# Side chains at the interface of a minibinder and a NUDIX protein

The target is a NUDIX domain-containing protein from Micromonosporaceae.

Target sequence: MSGRADFRIAGVILVDVAGRLLLQLRDGNTRVDPHRWCLPGGHVEDGEDFLAAAHRELFEETGLEVEALDLFTRELLPSARFPGAVGEFAIFYAATGATDDDVVCGEGAAMRFVDPGTVAGLEFGAAYAVIVPRFLASKEYEALLSA

Starting minibinder: MSFELEGKTIEVVKVTKHEWVLPFRDPKLEENVYLGLEVFIEDGEVEYSASHLIDEEFALGVVEKFIENFPEVLKLNQ

The two are predicted to dock like this:
Amino acid sequence: MSGRADFRIAGVILVDVAGRLLLQLRDGNTRVDPHRWCLPGGHVEDGEDFLAAAHRELFEETGLEVEALDLFTRELLPSARFPGAVGEFAIFYAATGATDDDVVCGEGAAMRFVDPGTVAGLEFGAAYAVIVPRFLASKEYEALLSA
Amino acid sequence: MSFELEGKTIEVVKVTKHEWVLPFRDPKLEENVYLGLEVFIEDGEVEYSASHLIDEEFALGVVEKFIENFPEVLKLNQ
Repeated sequence: MSGRADFRIAGVILVDVAGRLLLQLRDGNTRVDPHRWCLPGGHVEDGEDFLAAAHRELFEETGLEVEALDLFTRELLPSARFPGAVGEFAIFYAATGATDDDVVCGEGAAMRFVDPGTVAGLEFGAAYAVIVPRFLASKEYEALLSA
Repeated sequence: MSFELEGKTIEVVKVTKHEWVLPFRDPKLEENVYLGLEVFIEDGEVEYSASHLIDEEFALGVVEKFIENFPEVLKLNQ
């Protein structure tokens, strides 16, 4: 990578037995585009790699743990909230047997498994508007549905 | 929604009624890495943001081609 990112985010796509994605609705604590949908995740901390951050953020925000996370994609995307800033996103995924009843929402206004057929009607943060539809069209997602 | 410029496929992703992201692959980077531009349109005024990783002339070309191919985006803000 010849340039640099201004921040690093690890995110997680959990897919339930029905093929729904665990999504997070941000609360209204910001003036810029409050209540946008995103993935469980957050900033990578000093001394931490993307994978460790993904597991940590998943547990902190949802109470869920998974045995393994696989990398879906790395993206260098602009920030809708900080024009000119570049974020490095590493997005991991896994299947889960969890349901909405197993989720303990630690941050945001809501955290729930969302049917892929309704995703097009949601307003996402800019990075997730790119990433989520790409995952739904991916071989990785298709393989989870076949398993 | 996408368009071609200089051999790259530029995706068009609407984020809000005023905001788009235009991601593309850069073959000089790792295979699964995308770059993107952010475009804001309000009252017919077009602004964009691109990181220093994107050539300035190319970034401008992307925005110009985006508007050329999808002129209706200028009307959504009236």

All structures and binding effects described here come from computation rather than measurement.

## The binder's fifth strand and its surroundings

Problem: The starting sequence, our first working design, has no reliable pose on the target, so its contacts are unknown. What does L35S do in the binder's fifth strand?

Solution: The mutant ranks about level, and the working design stays. S35 only grazes target L76, apparently too little to matter.

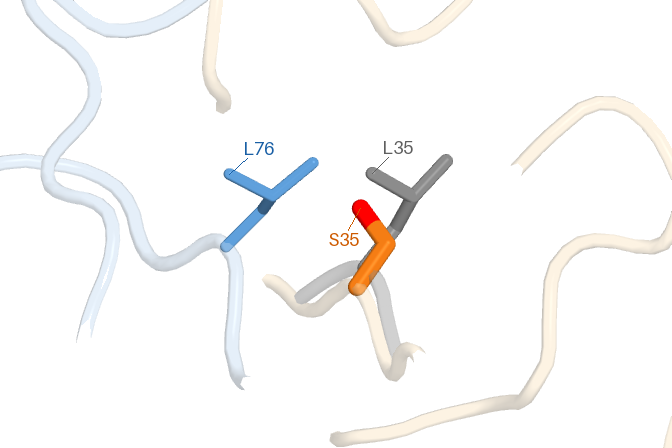
L35S is shown near target L76, with the old side chain in gray, the new one in orange and target residues in blue. Throughout, dashed lines are the polar contacts of just the one model drawn; only those that persist from model to model count as bonds in the text.

Problem: Binder G36, next along the strand, also has no assignable contacts. How does G36I fare?

Solution: It ranks lower and is dropped. The pose remains uncertain, so contacts cannot explain the result.

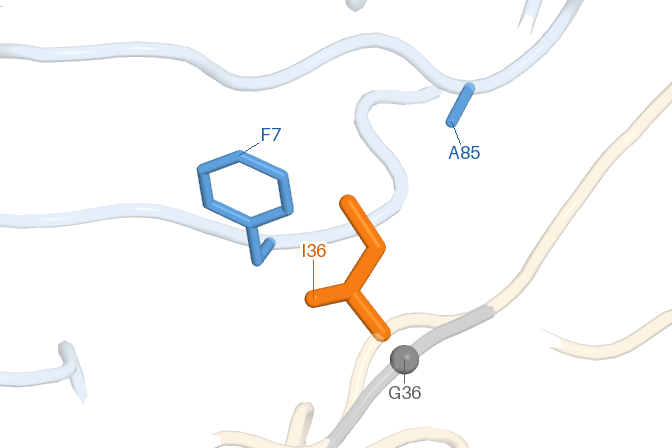
G36I is shown with target F7 and A85, the old binder laid onto the new pose.

Problem: E19W and S51W put tryptophans in the binder's fourth strand and a loop, where neither old residue has known partners. What follows?

Solution: The mutant underperforms in silico and is set aside. It still lacks a dependable pose, and the two effects cannot be separated.

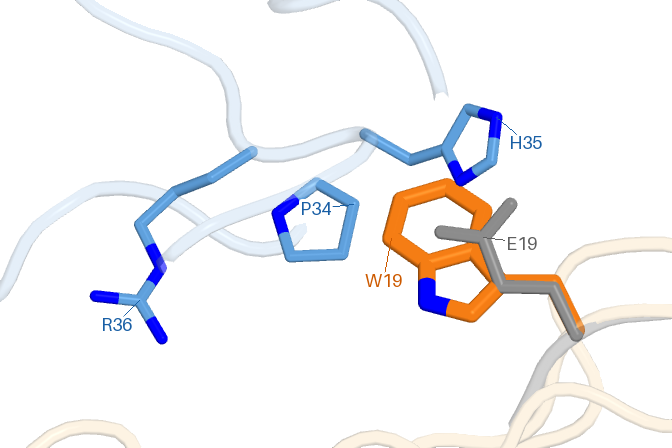
E19W is shown with target P34, H35 and R36, the old binder laid onto the new pose.

Problem: V33L and S51P change two binder loop residues, again without established contacts. How does this pair compare?

Solution: It is a better predicted binder and becomes the working design. A pose emerges, with L33 against target R74, E75 and L76, and P51 against target L76, P78 and V86. Both nonpolar side chains plausibly help cover the exposed strand around L76, though neither can be credited alone.

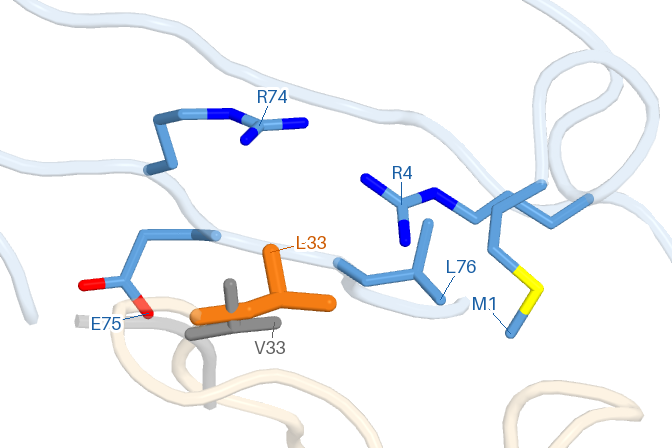
V33L is shown with target M1, R4, R74, E75 and L76.

Problem: Binder Y34, in the fifth strand, makes backbone hydrogen bonds with target R74 and L76 and rests against E75 and R134. What happens with Y34E?

Solution: The mutant ranks far lower, so Y34 stays. No reliable pose remains. Glutamate can offer the same backbone bonds, so the likely trouble is losing the ring's broad surface and placing a negative charge beside target E75.

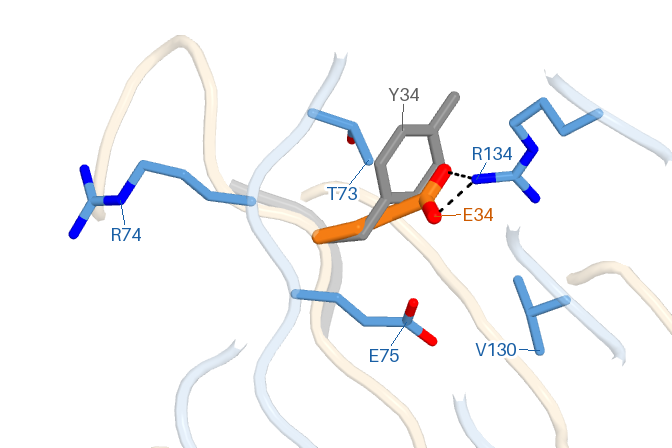
Y34E is shown with target T73, R74, E75, V130 and R134.

Problem: Binder L35 now packs against target L76, and S49, in the sixth strand, against P78. What is the effect of L35I with S49D?

Solution: The pair outperforms the working design in silico, and both substitutions are kept. I35 only brushes L76, while D49 still meets P78. Isoleucine's branched side chain generally suits strands, but the contacts do not explain the gain.

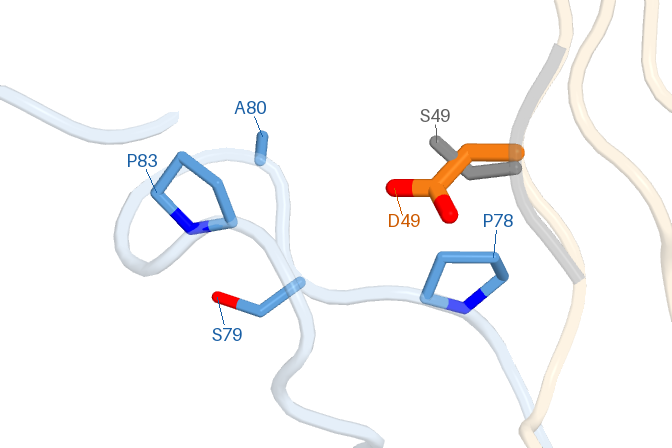
S49D is shown with target P78, S79, A80 and P83.

## The helix face and the strand edge

Problem: Binder V13, in the third strand, sits against target helix residues A129 and V130, while E19 forms a salt bridge with target R36. How do V13I and E19R fare together?

Solution: The result is a much poorer predicted binder, and it is discarded. The pose becomes uncertain. Arginine could repel R36 where glutamate attracted it, and isoleucine could crowd the helix; either or both may be responsible.

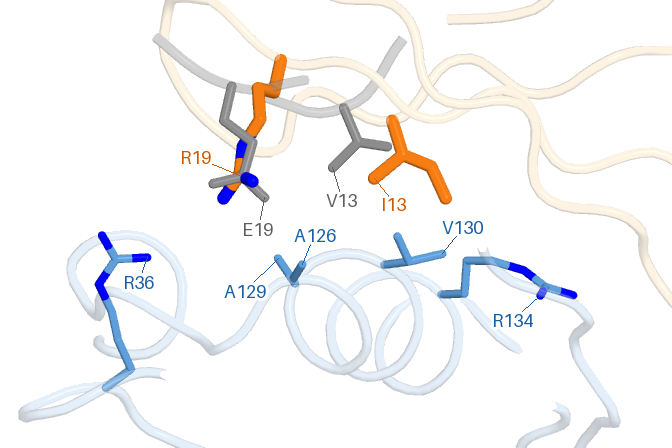
V13I and E19R are shown with target R36, A126, A129, V130 and R134.

Problem: Binder D49 touches target P78, and binder P51 nestles against L76, P78 and V86. What do D49L and P51D do?

Solution: The mutant ranks far lower and is not kept. It has no trustworthy pose. Pressing a charged aspartate against three nonpolar residues is probably costly, although D49L may contribute.

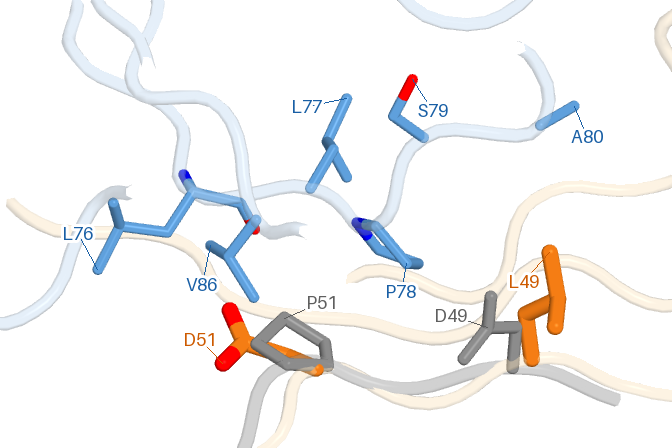
P51D and D49L are shown with target L76, L77, P78, S79, A80 and V86.

## The loop leading into the fifth strand

Problem: Binder loop residue L29 has no lasting contact with the target. Does L29I make a difference?

Solution: The mutant ranks higher and becomes the working design. I29 makes no consistent contact either, so the interface offers no explanation. An effect on the loop's own shape is possible.

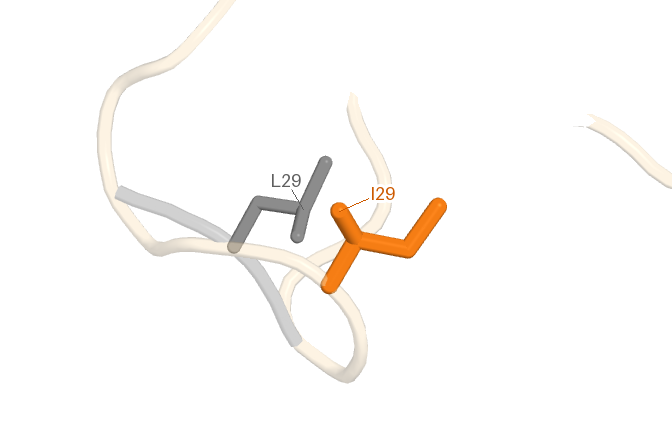
L29I is shown, with no target residue near enough to be drawn.

Problem: In the same loop, binder N32 lightly touches target R74. What comes of N32D?

Solution: The ranking is essentially unchanged, and N32 stays. D32 also just skims R74, probably too loosely for the opposite charges to help.

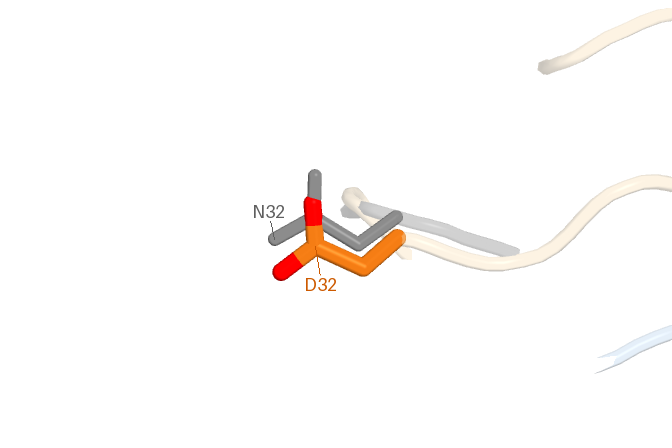
N32D is shown, with no target residue within drawing range.

## Around the target's arginines and V130

Problem: Binder E11, in the second strand, forms a salt bridge with target R134. Binder Y34 bonds to the backbone of R74 and L76 and packs against E75 and R134. How does E11L with Y34F compare?

Solution: It underperforms in silico and is dropped. F34 preserves the tyrosine's contacts, whereas L11 loses steady touch with the target. The missing salt bridge is the likelier cause, though removal of the tyrosine hydroxyl is not tested separately.

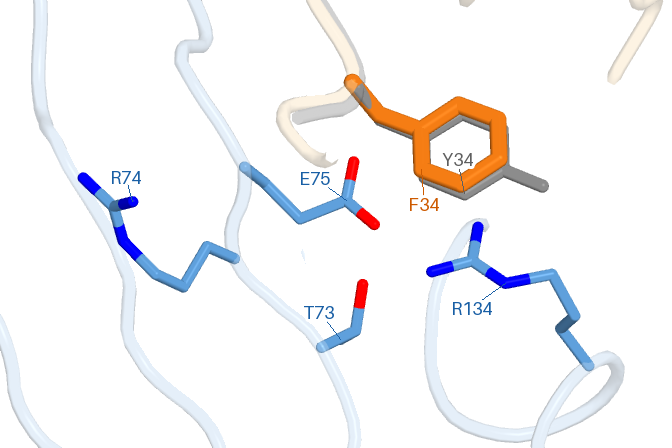
Y34F is shown with target T73, R74, E75 and R134.

Problem: Binder V21, in the fourth strand, packs against target V130, and binder loop residue E30 forms salt bridges with R4 and R74. What happens with V21F and E30D?

Solution: Predicted binding is much poorer, so neither is kept. F21 reaches target P78 and A126 as well as V130, and D30 retains both bridges. The contacts reveal no clear fault, but the ring may be too bulky or the shorter acid may strain the loop.

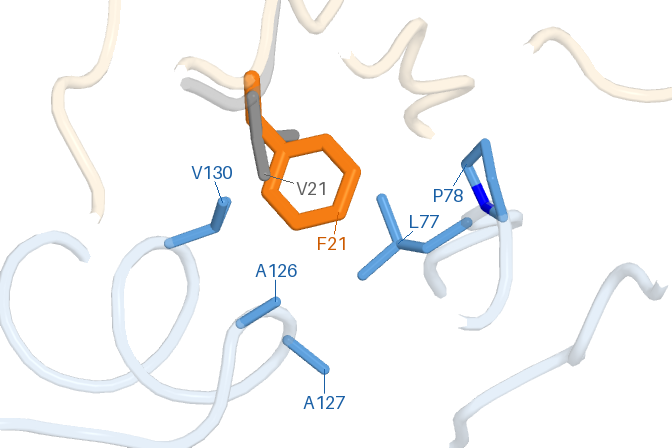
V21F is shown with target L77, P78, A126, A127 and V130.

Problem: V21H changes the same partner of V130, while L53E replaces a binder loop leucine that lies against target R4. Where does this mutant rank?

Solution: Far lower, and the working design stands. H21 touches target L77 and V130, E53 touches R4 and L76, and binder P51 gains contact with L77. E53 forms no salt bridge with R4, so both substitutions may bring polar groups to nonpolar surfaces without compensation. As with F21, ring size could also matter.

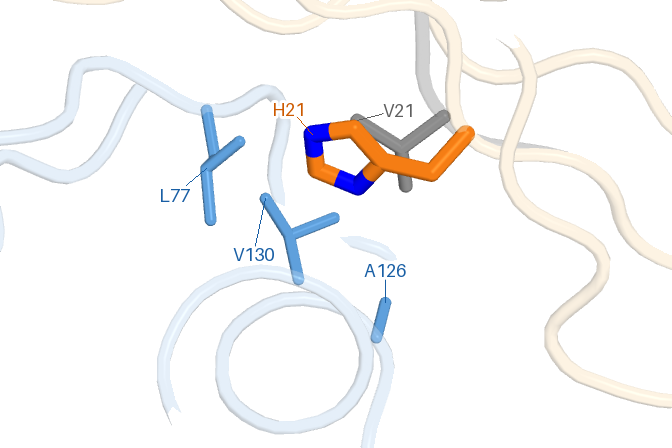
V21H is shown with target L77, A126 and V130.

Problem: N32S alters the binder's light touch on target R74. Alongside it, Y34E replaces the tyrosine that bonds to R74 and L76 and packs against E75 and R134. What results?

Solution: The mutant underperforms by a wide margin in silico and is discarded. S32 makes no steady contact. E34 keeps the backbone bond to L76 and gains a salt bridge with R134, but loses the bond to R74 and sits near the like-charged E75.

Packing shifts elsewhere too: binder D49 moves from target P78 to P83, V21 gains P78, P51 loses it, and P23 leaves V130. Because Y34E alone also ranks far lower, it is the probable cause.

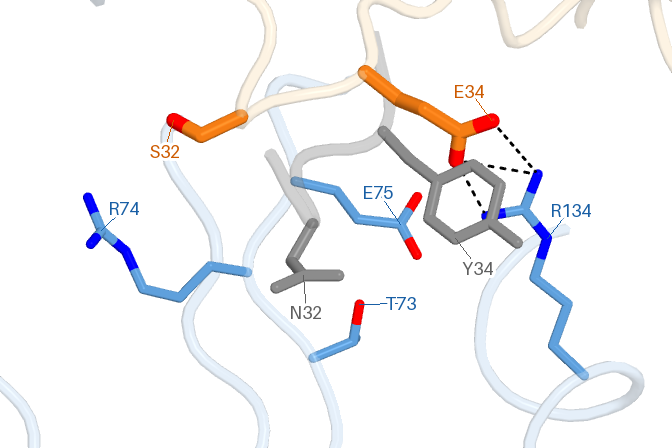
Y34E and N32S are shown with target T73, R74, E75 and R134.

Problem: Binder E11 pairs with target R134, and binder E30 with R4 and R74. What is the effect of E11M with E30S?

Solution: This is a far poorer predicted binder, and both glutamates stay. No reliable pose is found. Neutral side chains cannot form those salt bridges, which likely help position the binder, though each one's share is unknown.

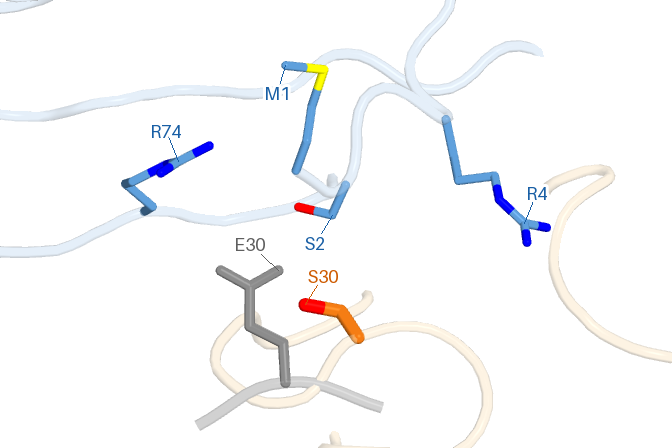
E30S is shown with target M1, S2, R4 and R74.

Problem: Binder L53 rests against target R4. How does L53R fare on its own?

Solution: It ranks much lower and is not carried forward. R53 only grazes target S2, and binder E30 loses its bridge to R4. Giving up leucine's packing and bringing a positive charge near R4 probably unsettles this corner.

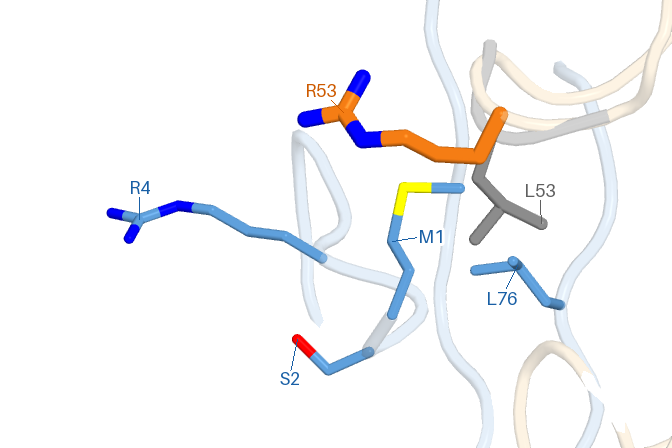
L53R is shown with target M1, S2, R4 and L76.

## The surface around target P78 and the helix

Problem: Binder E38, in the fifth strand, makes glancing contact with target P78, S79, A80 and A126. What does E38M do?

Solution: The mutant outperforms the working design in silico and replaces it. M38 packs against P78 and A126. A flexible, nonpolar side chain probably suits this patch, which offers glutamate no charged partner.

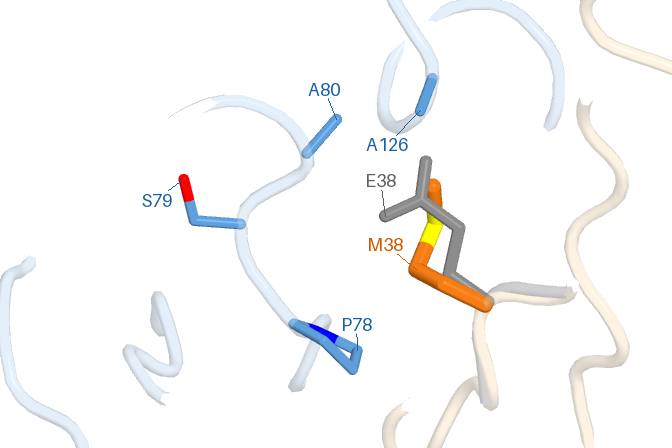
E38M is shown with target P78, S79, A80 and A126.

Problem: Binder P23, in the fourth strand, packs against target V130, while binder loop residue A50 brushes P78 and V86. How do P23M and A50I compare?

Solution: The pair ranks far lower and is dropped. M23 touches target L77 and V130, and I50 merely skims G84. Binder I35 gains packing with L76, D49 with P83, and H52 a backbone bond with G84.

However, binder E30 loses its salt bridge with R74, Y34 its backbone bond to R74, and L33 its contact with E75. The larger side chains may shift the binder away from that end of the target strand.

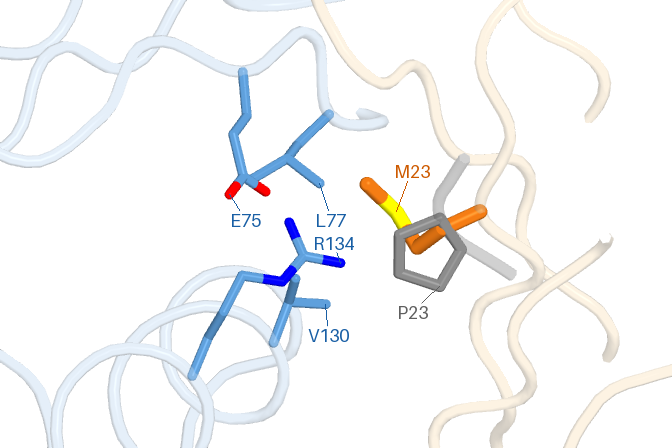
P23M is shown with target E75, L77, V130 and R134.

## What this target wants from a binder

The best design carries L29I, V33L, L35I, E38M, S49D and S51P. It ranks far higher than the start and has a confidently predicted interface.

Final sequence: MSFELEGKTIEVVKVTKHEWVLPFRDPKIEENLYIGLMVFIEDGEVEYDAPHLIDEEFALGVVEKFIENFPEVLKLNQ

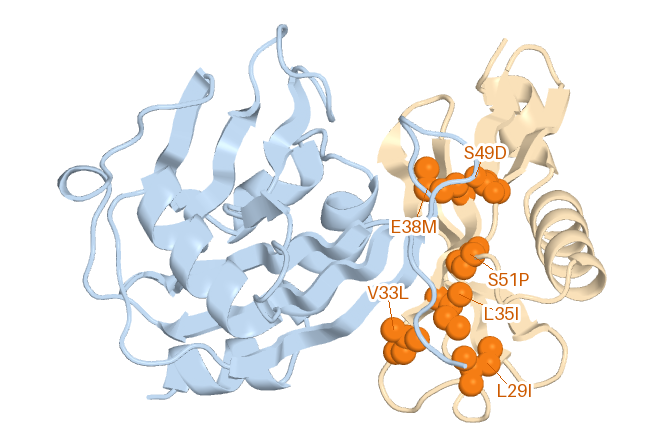
The final complex is shown with the target in pale blue, the binder in pale orange and side chains that differ from the start as orange spheres.

The predictions favor a binder strand paired with the target's exposed strand edge. Binder Y34 makes backbone bonds to target R74 and L76, and binder G36 to L76. Position 34 appears to need an aromatic ring against E75 and R134, while glycine outranks the isoleucine tried at 36.

Nonpolar side chains are favored around that pairing. Binder L33, P51 and L53 cover target L76, M38 spans P78 and A126, and F40 meets A80. Compact binder residues V13, V15, V21 and P23 line the helix surface formed by A126, A129 and V130.

Acids are favored opposite the target's arginines: binder E11 with R134, E19 with R36, and E30 with R74. The support here comes from paired substitutions, so their individual importance is uncertain. Binder D49 and H52 add hydrogen bonds to the backbone of target G84 and to D6, respectively.

The predictions disfavor glutamate at binder position 34 and arginine at 53. With less certainty, they also argue against removing those acids, putting charge at 51, or enlarging the residues at 13, 21 and 23. Extra contacts alone do not ensure better predicted binding, especially when the strand pairing or salt bridges give way.